# Side-chain requirements of a minibinder against a bacterial RES domain-containing protein

The target, a RES domain-containing protein from bacteria, has the sequence: MPTLDVDEDSLHSVFVRHIPHNADPLYQPPDPPDGRWQHGRVIAAWYFADEQATAWAEWYRALAGTGLPPAHAVPRDLWRWQVELDRVALLDDDDRLRRVGLPPPLPTISQWPACQVIGEQLHRDGYQAILVASAARPQHRNLVVFRERREVAGCMPQAPPTPITDVPPVPRGMRT

The starting design, an 80-residue minibinder, has the sequence: MTLAEYLNEAKKMVKEFKEKYGGEKPTKKQAEELAKKVVDLFDKNFGDTKITISFDHMVDFAKNNPDDVYNYLLSKFPFQ

Co-folded model of the target and the binder:
């Protein structure tokens, strides 16, 4: 099988993810959702953001795609996650994306099919995660962690979460 | 109905189901009754959204671990 032309590195950092208030951060549904980089029927994934503002930018874009108004989607719990991974594929700038045949990211579902092919190939090639540019908040990053079971070694939610009861303000730098 | 109101109603339905059938394994028909209430209320309020839930998974949850009816619903709301 041809391998992708992708840089790799280890990763030791804190990322964030928010979930419905009182939800279990480790719950894994039997029918995991699709995301930009994978189909749930192939592999489940956690989608983390580099910081809270990036997580809210991604959330606003996701809600727009679902038709839920933001006021209907609170309260949330914001979790910090300690991430320690050895094999992370780097697709976090336009040159890296180009090397695997992907365009610069746009916050549109129309880019998902091409991204999903690449993400699923990276999963088959043994990468634990992909570090990617946020389509919703340029110059910021998301981390996509492939998830075969409830827990992923090296990914630890840090209790307690921060409850978010009010609709957060539109983040600085969000692509509109 | 807001998502928070829906989730509270679903939690109440699960609690009432557990109280009604506590100590006994629910029958398939009893599990289907819970799943139908939860899914019908979801479709009424969120049927115009792209969020989908599985009736068959809900039946399985109600039979085997009713708290997973609620946990599954929580898992369906995006935050990407």
């Amino acid at each position: 099988m041809p391998t992708l032309d992708v840089d790799e590195d280890s990763l030791h950092s804190v990322f964030v993810r928010h979930i419905p208030h009182n939800a279990d951060p480790l719950y894994q549904p039997p029918d995991p959702p699709d995301g930009r980089w994978q189909h749930g029927r192939v592999i489940a994934a956690w989608y983390f953001a580099d910081e809270q503002a990036t997580a809210w930018a991604e959330w606003y874009r996701a809600l727009a795609g679902t038709g839920l108004p933001p006021a209907h989607a609170v309260p949330r719990d914001l979790w910090r996650w300690q991430v320690e991974l050895d094999r992370v594929a780097l697709l976090d700038d336009d040159d890296r994306l180009r090397r695997v045949g992907l365009p610069p990211p746009l916050p549109t579902i129309s880019q998902w099919p091409a991204c999903q092919v690449i993400g699923e190939q990276l999963h088959r090639d043994g990468y634990q995660a992909i570090l990617v540019a946020s389509a919703a908040r340029p110059q910021h990053r998301n981390l996509v962690v492939f998830r075969e079971r409830r827990e992923v070694a090296g990914c630890m939610p840090q209790a307690p979460p921060t409850p978010i009861t009010d609709v957060p303000p539109v983040p600085r730098g969000m692509r509109t | 109905m807001t998502l928070a109101e829906y989730l509270n109603e679903a939690k109440k339905m699960v609690k009432e189901f557990k109280e009604k059938y506590g100590g006994e394994k629910p029958t398939k028909k009893q599990a289907e009754e819970l799943a139908k209430k939860v899914v019908d209320l979801f479709d009424k309020n969120f049927g115009d959204t792209k969020i989908t839930i599985s009736f068959d998974h809900m039946v399985d949850f109600a039979k085997n671990n009713p708290d997973d009816v609620y946990n599954y619903l929580l898992s369906k709301f995006p935050f990407q």

The site includes a proline-rich target loop, where A23, Y27, P29 and P30 offer largely nonpolar surfaces beside the acidic D31. In the starting design, helices 3 and 4 of the binder lie against this loop. A second region of the target, including W59, T66 and L68, meets binder residues F46, I51, F77 and F79, while binder L3 forms a backbone hydrogen bond with target H72. All structures and outcomes here are computed rather than measured, so each effect on binding is a prediction.

## Helices 3 and 4 at the proline-rich loop

In silico, F61W in binder helix 3 should greatly raise affinity over the starting design. Phenylalanine rests on target P30 alone, whereas tryptophan covers both P30 and D31. Aromatic rings pack well against proline, and the broader indole plausibly makes fuller use of this surface. The rest of the binder also settles differently: its A4, L7 and D68 gain contacts with target P75, P20 and P30, respectively, while its H57 and N71 draw back from the loop. The benefit may therefore extend beyond the ring itself. F61W is carried forward.

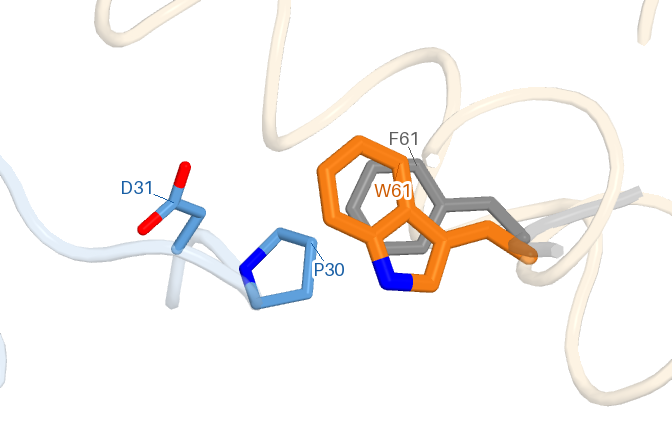
F61W, with the old binder laid onto the new pose, showing the old side chain in gray, the new one in orange and target P30 and D31 in blue. Here and below, any dashes link polar atoms that lie close in one sampled model; only those that persist from model to model count as bonds in the text.

The D68V variant, altered in binder helix 4, looks in the model like a far worse binder than the best design so far. The aspartate lies against target P30, and with valine the binder can no longer be placed reliably on the target. Valine might seem a natural partner for proline, but its branched shape may fit poorly or disturb the helix. The binder keeps D68.

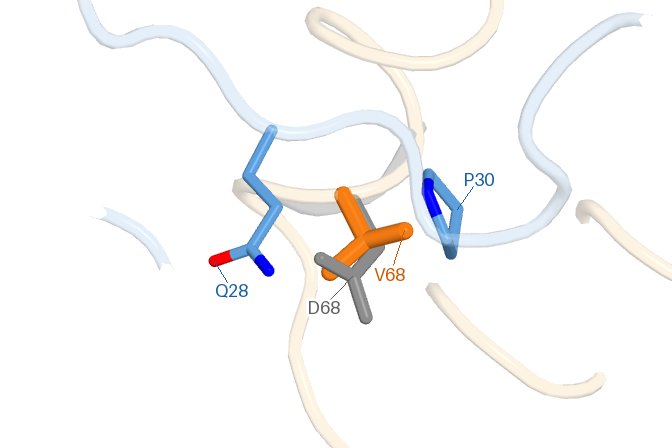
D68V near target Q28 and P30, with the variant laid onto the earlier design's pose.

As a result of H57K in binder helix 3, predicted affinity increases. Histidine only grazes target D31, whereas lysine forms a salt bridge with it. A longer, positively charged side chain suits this carboxylate, and the gain apparently outweighs the loss of a hydrogen bond from binder Q80 to the backbone of target Y47. H57K joins the best design so far.

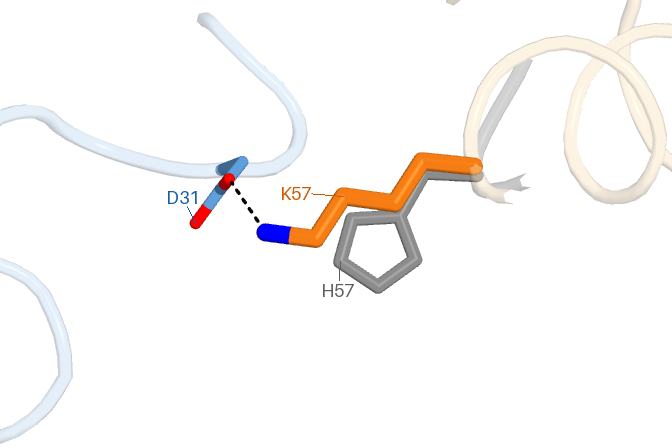
H57K beside target D31.

With N71K in binder helix 4, computed binding comes out much weaker than for the best design so far. Asparagine skims target residues Y27 to P30, and lysine packs against Y27 and P30. Elsewhere, binder T49 gains contact with target G67, and binder F79 with target L68 and R76, but binder L74 loses target A23. These contacts do not readily explain so large a decline, and they show that a design can add contacts yet fare worse. N71 is retained.

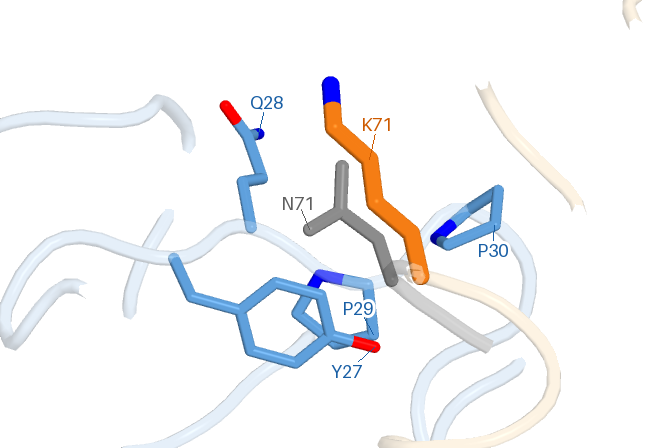
N71K alongside target Y27, Q28, P29 and P30.

In silico, Y72N in binder helix 4 should sharply lower affinity for the target. The tyrosine sits against target P30, and without it no dependable bound arrangement emerges. Asparagine is small and polar, so the likely cost is the loss of an aromatic surface against the proline. Y72 stays.

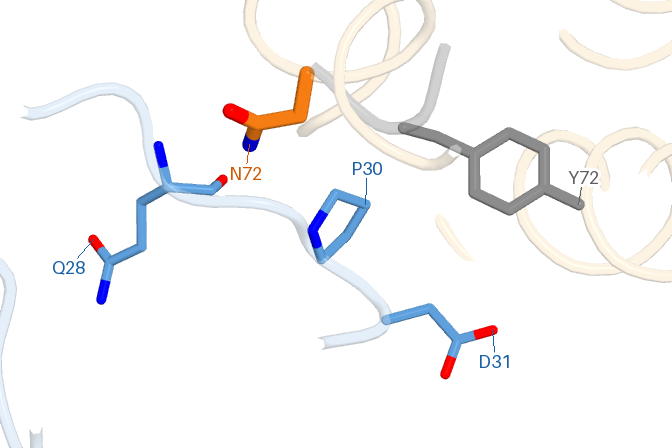
Y72N near target Q28, P30 and D31, with the variant laid onto the earlier design's pose.

## The surface around target P20 and Y27

The A4Q variant, altered in binder helix 1, is predicted to bind neither better nor worse than the best design so far. Alanine touches target P75. Glutamine preserves that contact, reaches target H21 and hydrogen bonds to its backbone. The new bond may only repay the cost of ordering a flexible side chain and stripping water from it. The mutation is not carried forward.

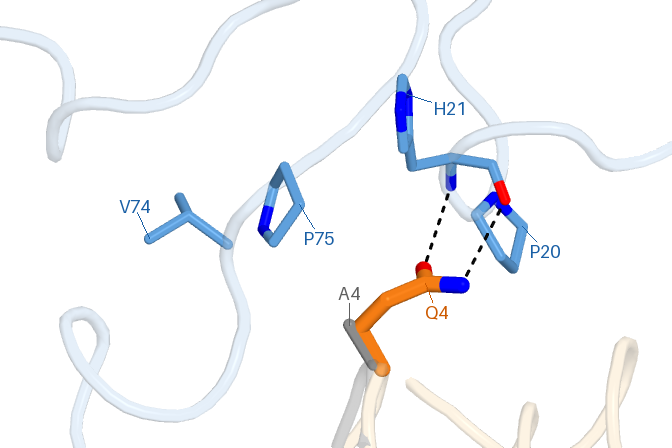
A4Q among target P20, H21, V74 and P75.

As a result of L74N in binder helix 4, expected affinity falls steeply. Leucine spans target P20, A23 and Y27, whereas the asparagine variant yields no convincing complex. The two side chains are broadly similar in shape, which suggests that the difficulty lies in placing a polar amide on a nonpolar patch. L74 is kept.

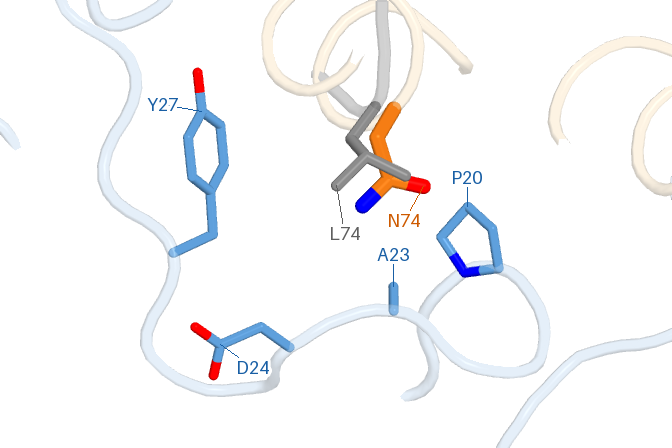
L74N with target P20, A23, D24 and Y27.

With P78D in the binder's C-terminal loop, modelled binding comes out stronger than for the best design so far. Proline contacts target T66. Aspartate instead forms a salt bridge with target R17, a hydrogen bond with Y27 and a backbone hydrogen bond with R76, and the neighbouring binder F79 gains contact with target L68. The gain could come from the new charge or from freeing the backbone of proline's constraints, and this variant alone cannot separate the two. P78D is carried forward.

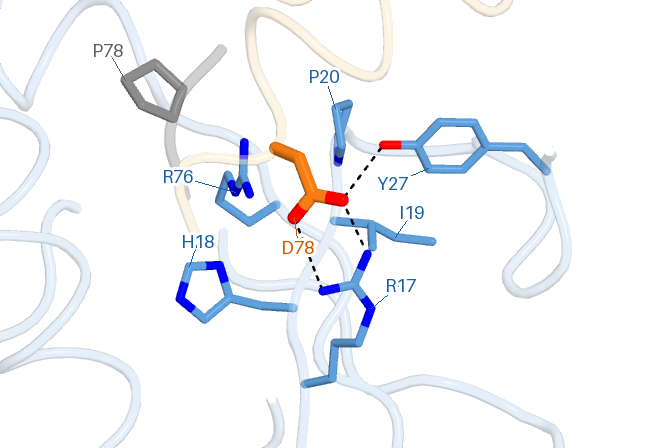
P78D near target R17, Y27 and R76, with the old binder laid onto the new pose.

In silico, S75G in binder helix 4 should leave affinity essentially unaltered. Serine rests on target P29, while glycine only brushes target Y27, P29 and P33. The serine's small contact thus appears to contribute little. The best design so far keeps S75.

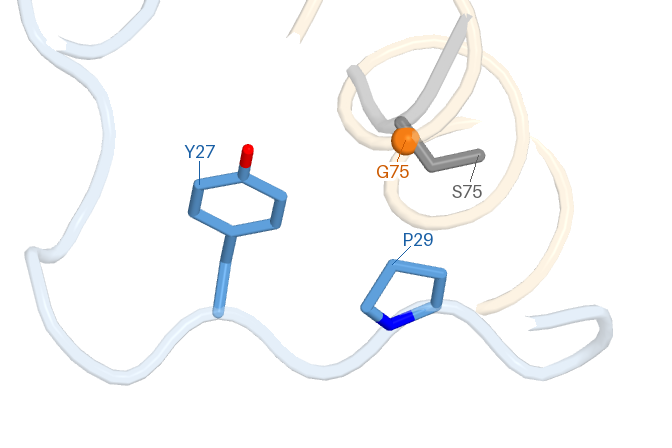
S75G beside target Y27 and P29.

The L74M variant looks, by prediction, about as good a binder as the best design so far. Methionine retains leucine's contacts with target A23 and Y27 but not P20, and binder L3 gains contact with target L68. Set beside L74N, this suggests that the position needs a sizeable hydrophobic group more than one exact shape. Leucine remains in place.

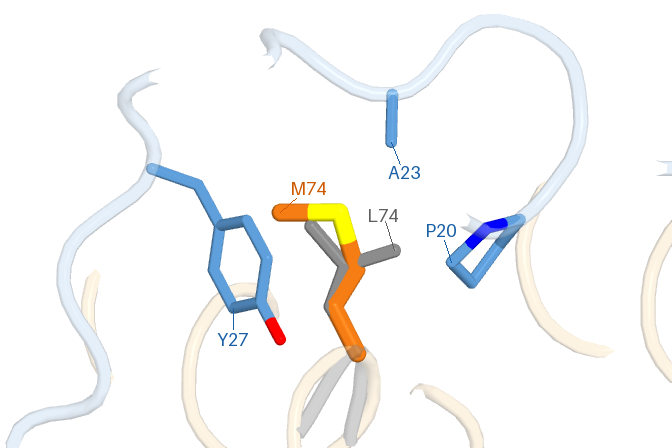
L74M against target P20, A23 and Y27.

## The binder's termini and loops

As a result of L3V in binder helix 1 and P26Y in a binder loop, made together, predicted affinity increases. Valine, like leucine, forms a backbone hydrogen bond with target H72 and lies against A73. Neither residue at binder position 26 makes a lasting contact with the target. At the other end of the chain, binder Q80 gains hydrogen bonds to target R17 and the backbone of target A45. Contacts at the mutated positions do not explain the improvement, and neither mutation can be credited alone. Both are carried forward.

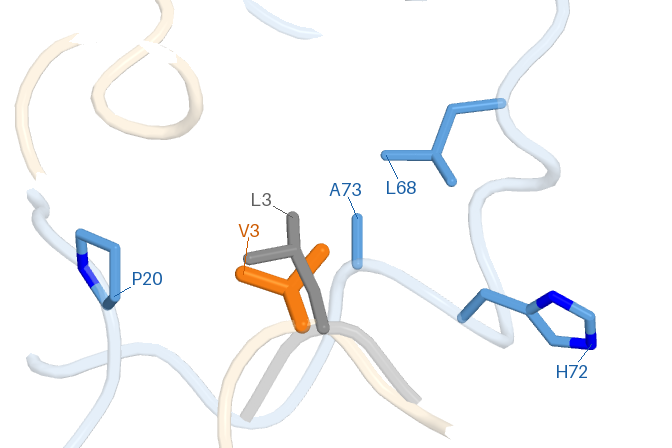
L3V with target P20, L68, H72 and A73.

With D78V in the binder's C-terminal loop, computed binding comes out about equal to that of the best design so far. Valine gives up the salt bridge to target R17 and the hydrogen bond to Y27, packing instead against target I19 and Y27, while the backbone hydrogen bond to R76 persists. Binder N71 gains contact with target Q28, and binder Q80 loses its bond to target A45. The charge therefore seems dispensable: either nonpolar packing replaces it, or the earlier gain owes most to the backbone interaction that both replacements for proline share. D78 is retained.

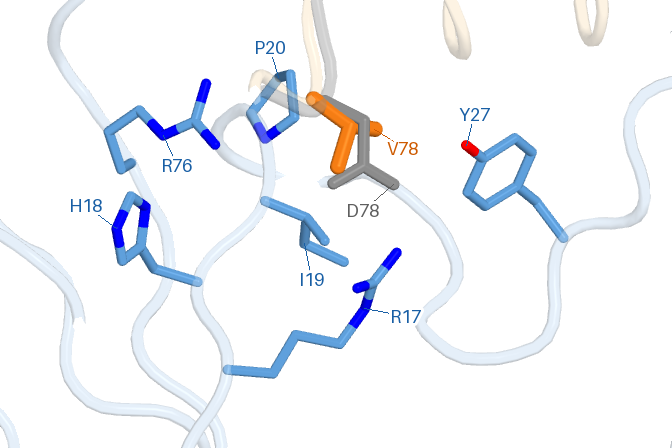
D78V among target R17, I19, Y27 and R76.

In silico, I51V in a binder loop should make little difference to affinity. Isoleucine touches target T66 and L68, and the shorter valine reaches only T66. The loss may be tolerated because other binder residues, including F46 and F77, also lie against target L68. I51 stays.

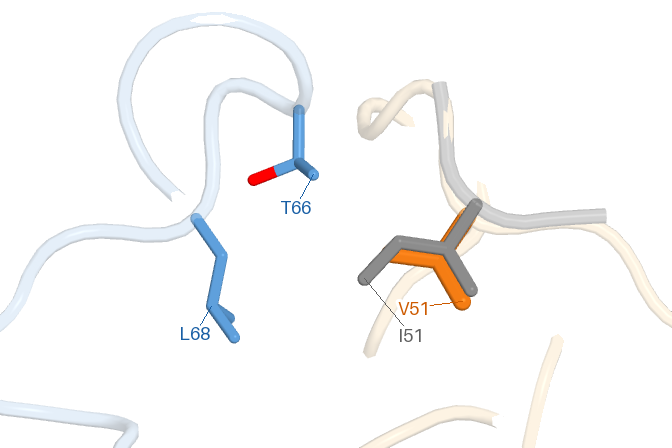
I51V beside target T66 and L68.

## Helix 4 along target Y27 and P29

The N71H variant looks in the model like neither a better nor a worse binder than the best design so far. Asparagine at this stage lies against target Y27, and histidine does the same. Since lysine fares much worse here, the position may accept a compact, mostly neutral side chain more readily than a long, charged one, although the two mutations are made in different backgrounds. N71 is kept.

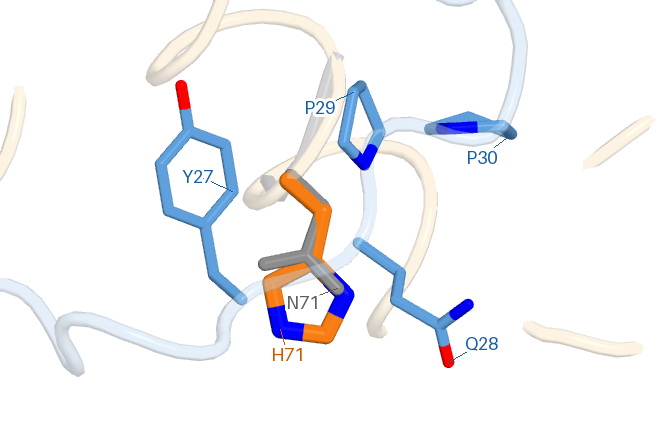
N71H alongside target Y27, Q28, P29 and P30.

Following S75V in binder helix 4, predicted affinity holds. Valine keeps serine's contacts with target Y27 and P29 and adds P33, while binder N71 gains contact with target Q28. Together with S75G, this implies that modest changes in packing at this position matter little in either direction. The mutation is not adopted.

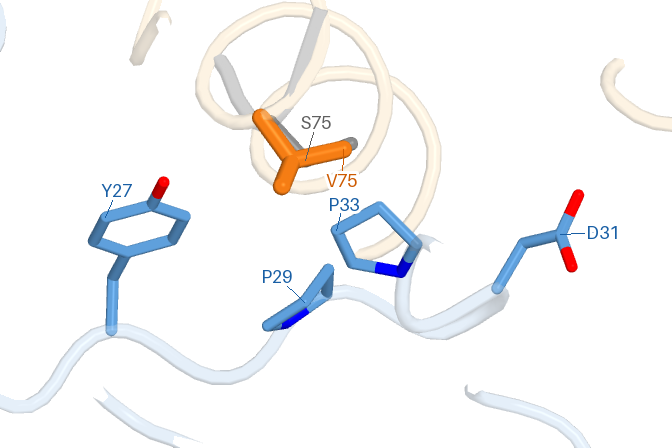
S75V with target Y27, P29, D31 and P33.

## The interface as a whole

The best design overall carries L3V, P26Y, H57K, F61W and P78D, and is predicted to bind far better than the starting design, with a confidently modelled interface. Its sequence is: MTVAEYLNEAKKMVKEFKEKYGGEKYTKKQAEELAKKVVDLFDKNFGDTKITISFDKMVDWAKNNPDDVYNYLLSKFDFQ

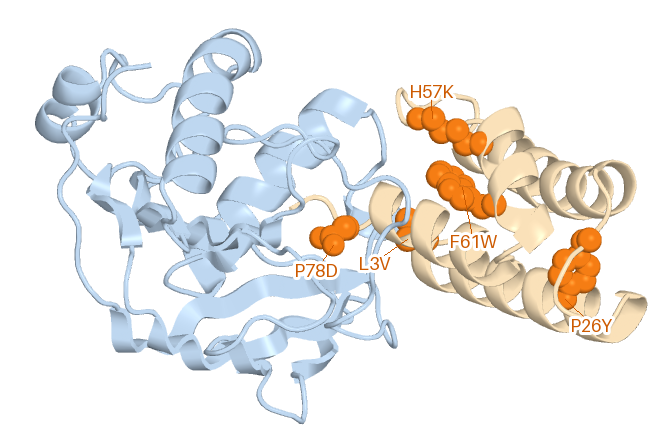
The final complex, with the target in pale blue, the binder in pale orange and the side chains that differ from the start as orange spheres.

The predictions favor a binder that surrounds target P30 with W61, Y72 and D68, and meets target D31 with a lysine at position 57. They also favor a hydrophobic residue at binder position 74, either leucine or methionine, against target A23 and Y27. At binder position 78, aspartate and valine serve about equally, each with a backbone hydrogen bond to target R76. The binder's V3 and Y26 are supported only as a pair. In the final model, binder F79 lies against target W59, A62, L63 and L68, and binder Q80 hydrogen bonds to target R17, although no variant tests either position.

Binder positions 4, 51 and 75 tolerate the replacements tried, as position 71 does histidine, with no predicted gain. The choices to avoid, on these predictions, are asparagine in place of the aromatic residue at 72 or the hydrophobic one at 74, valine at 68, lysine at 71 and proline at 78.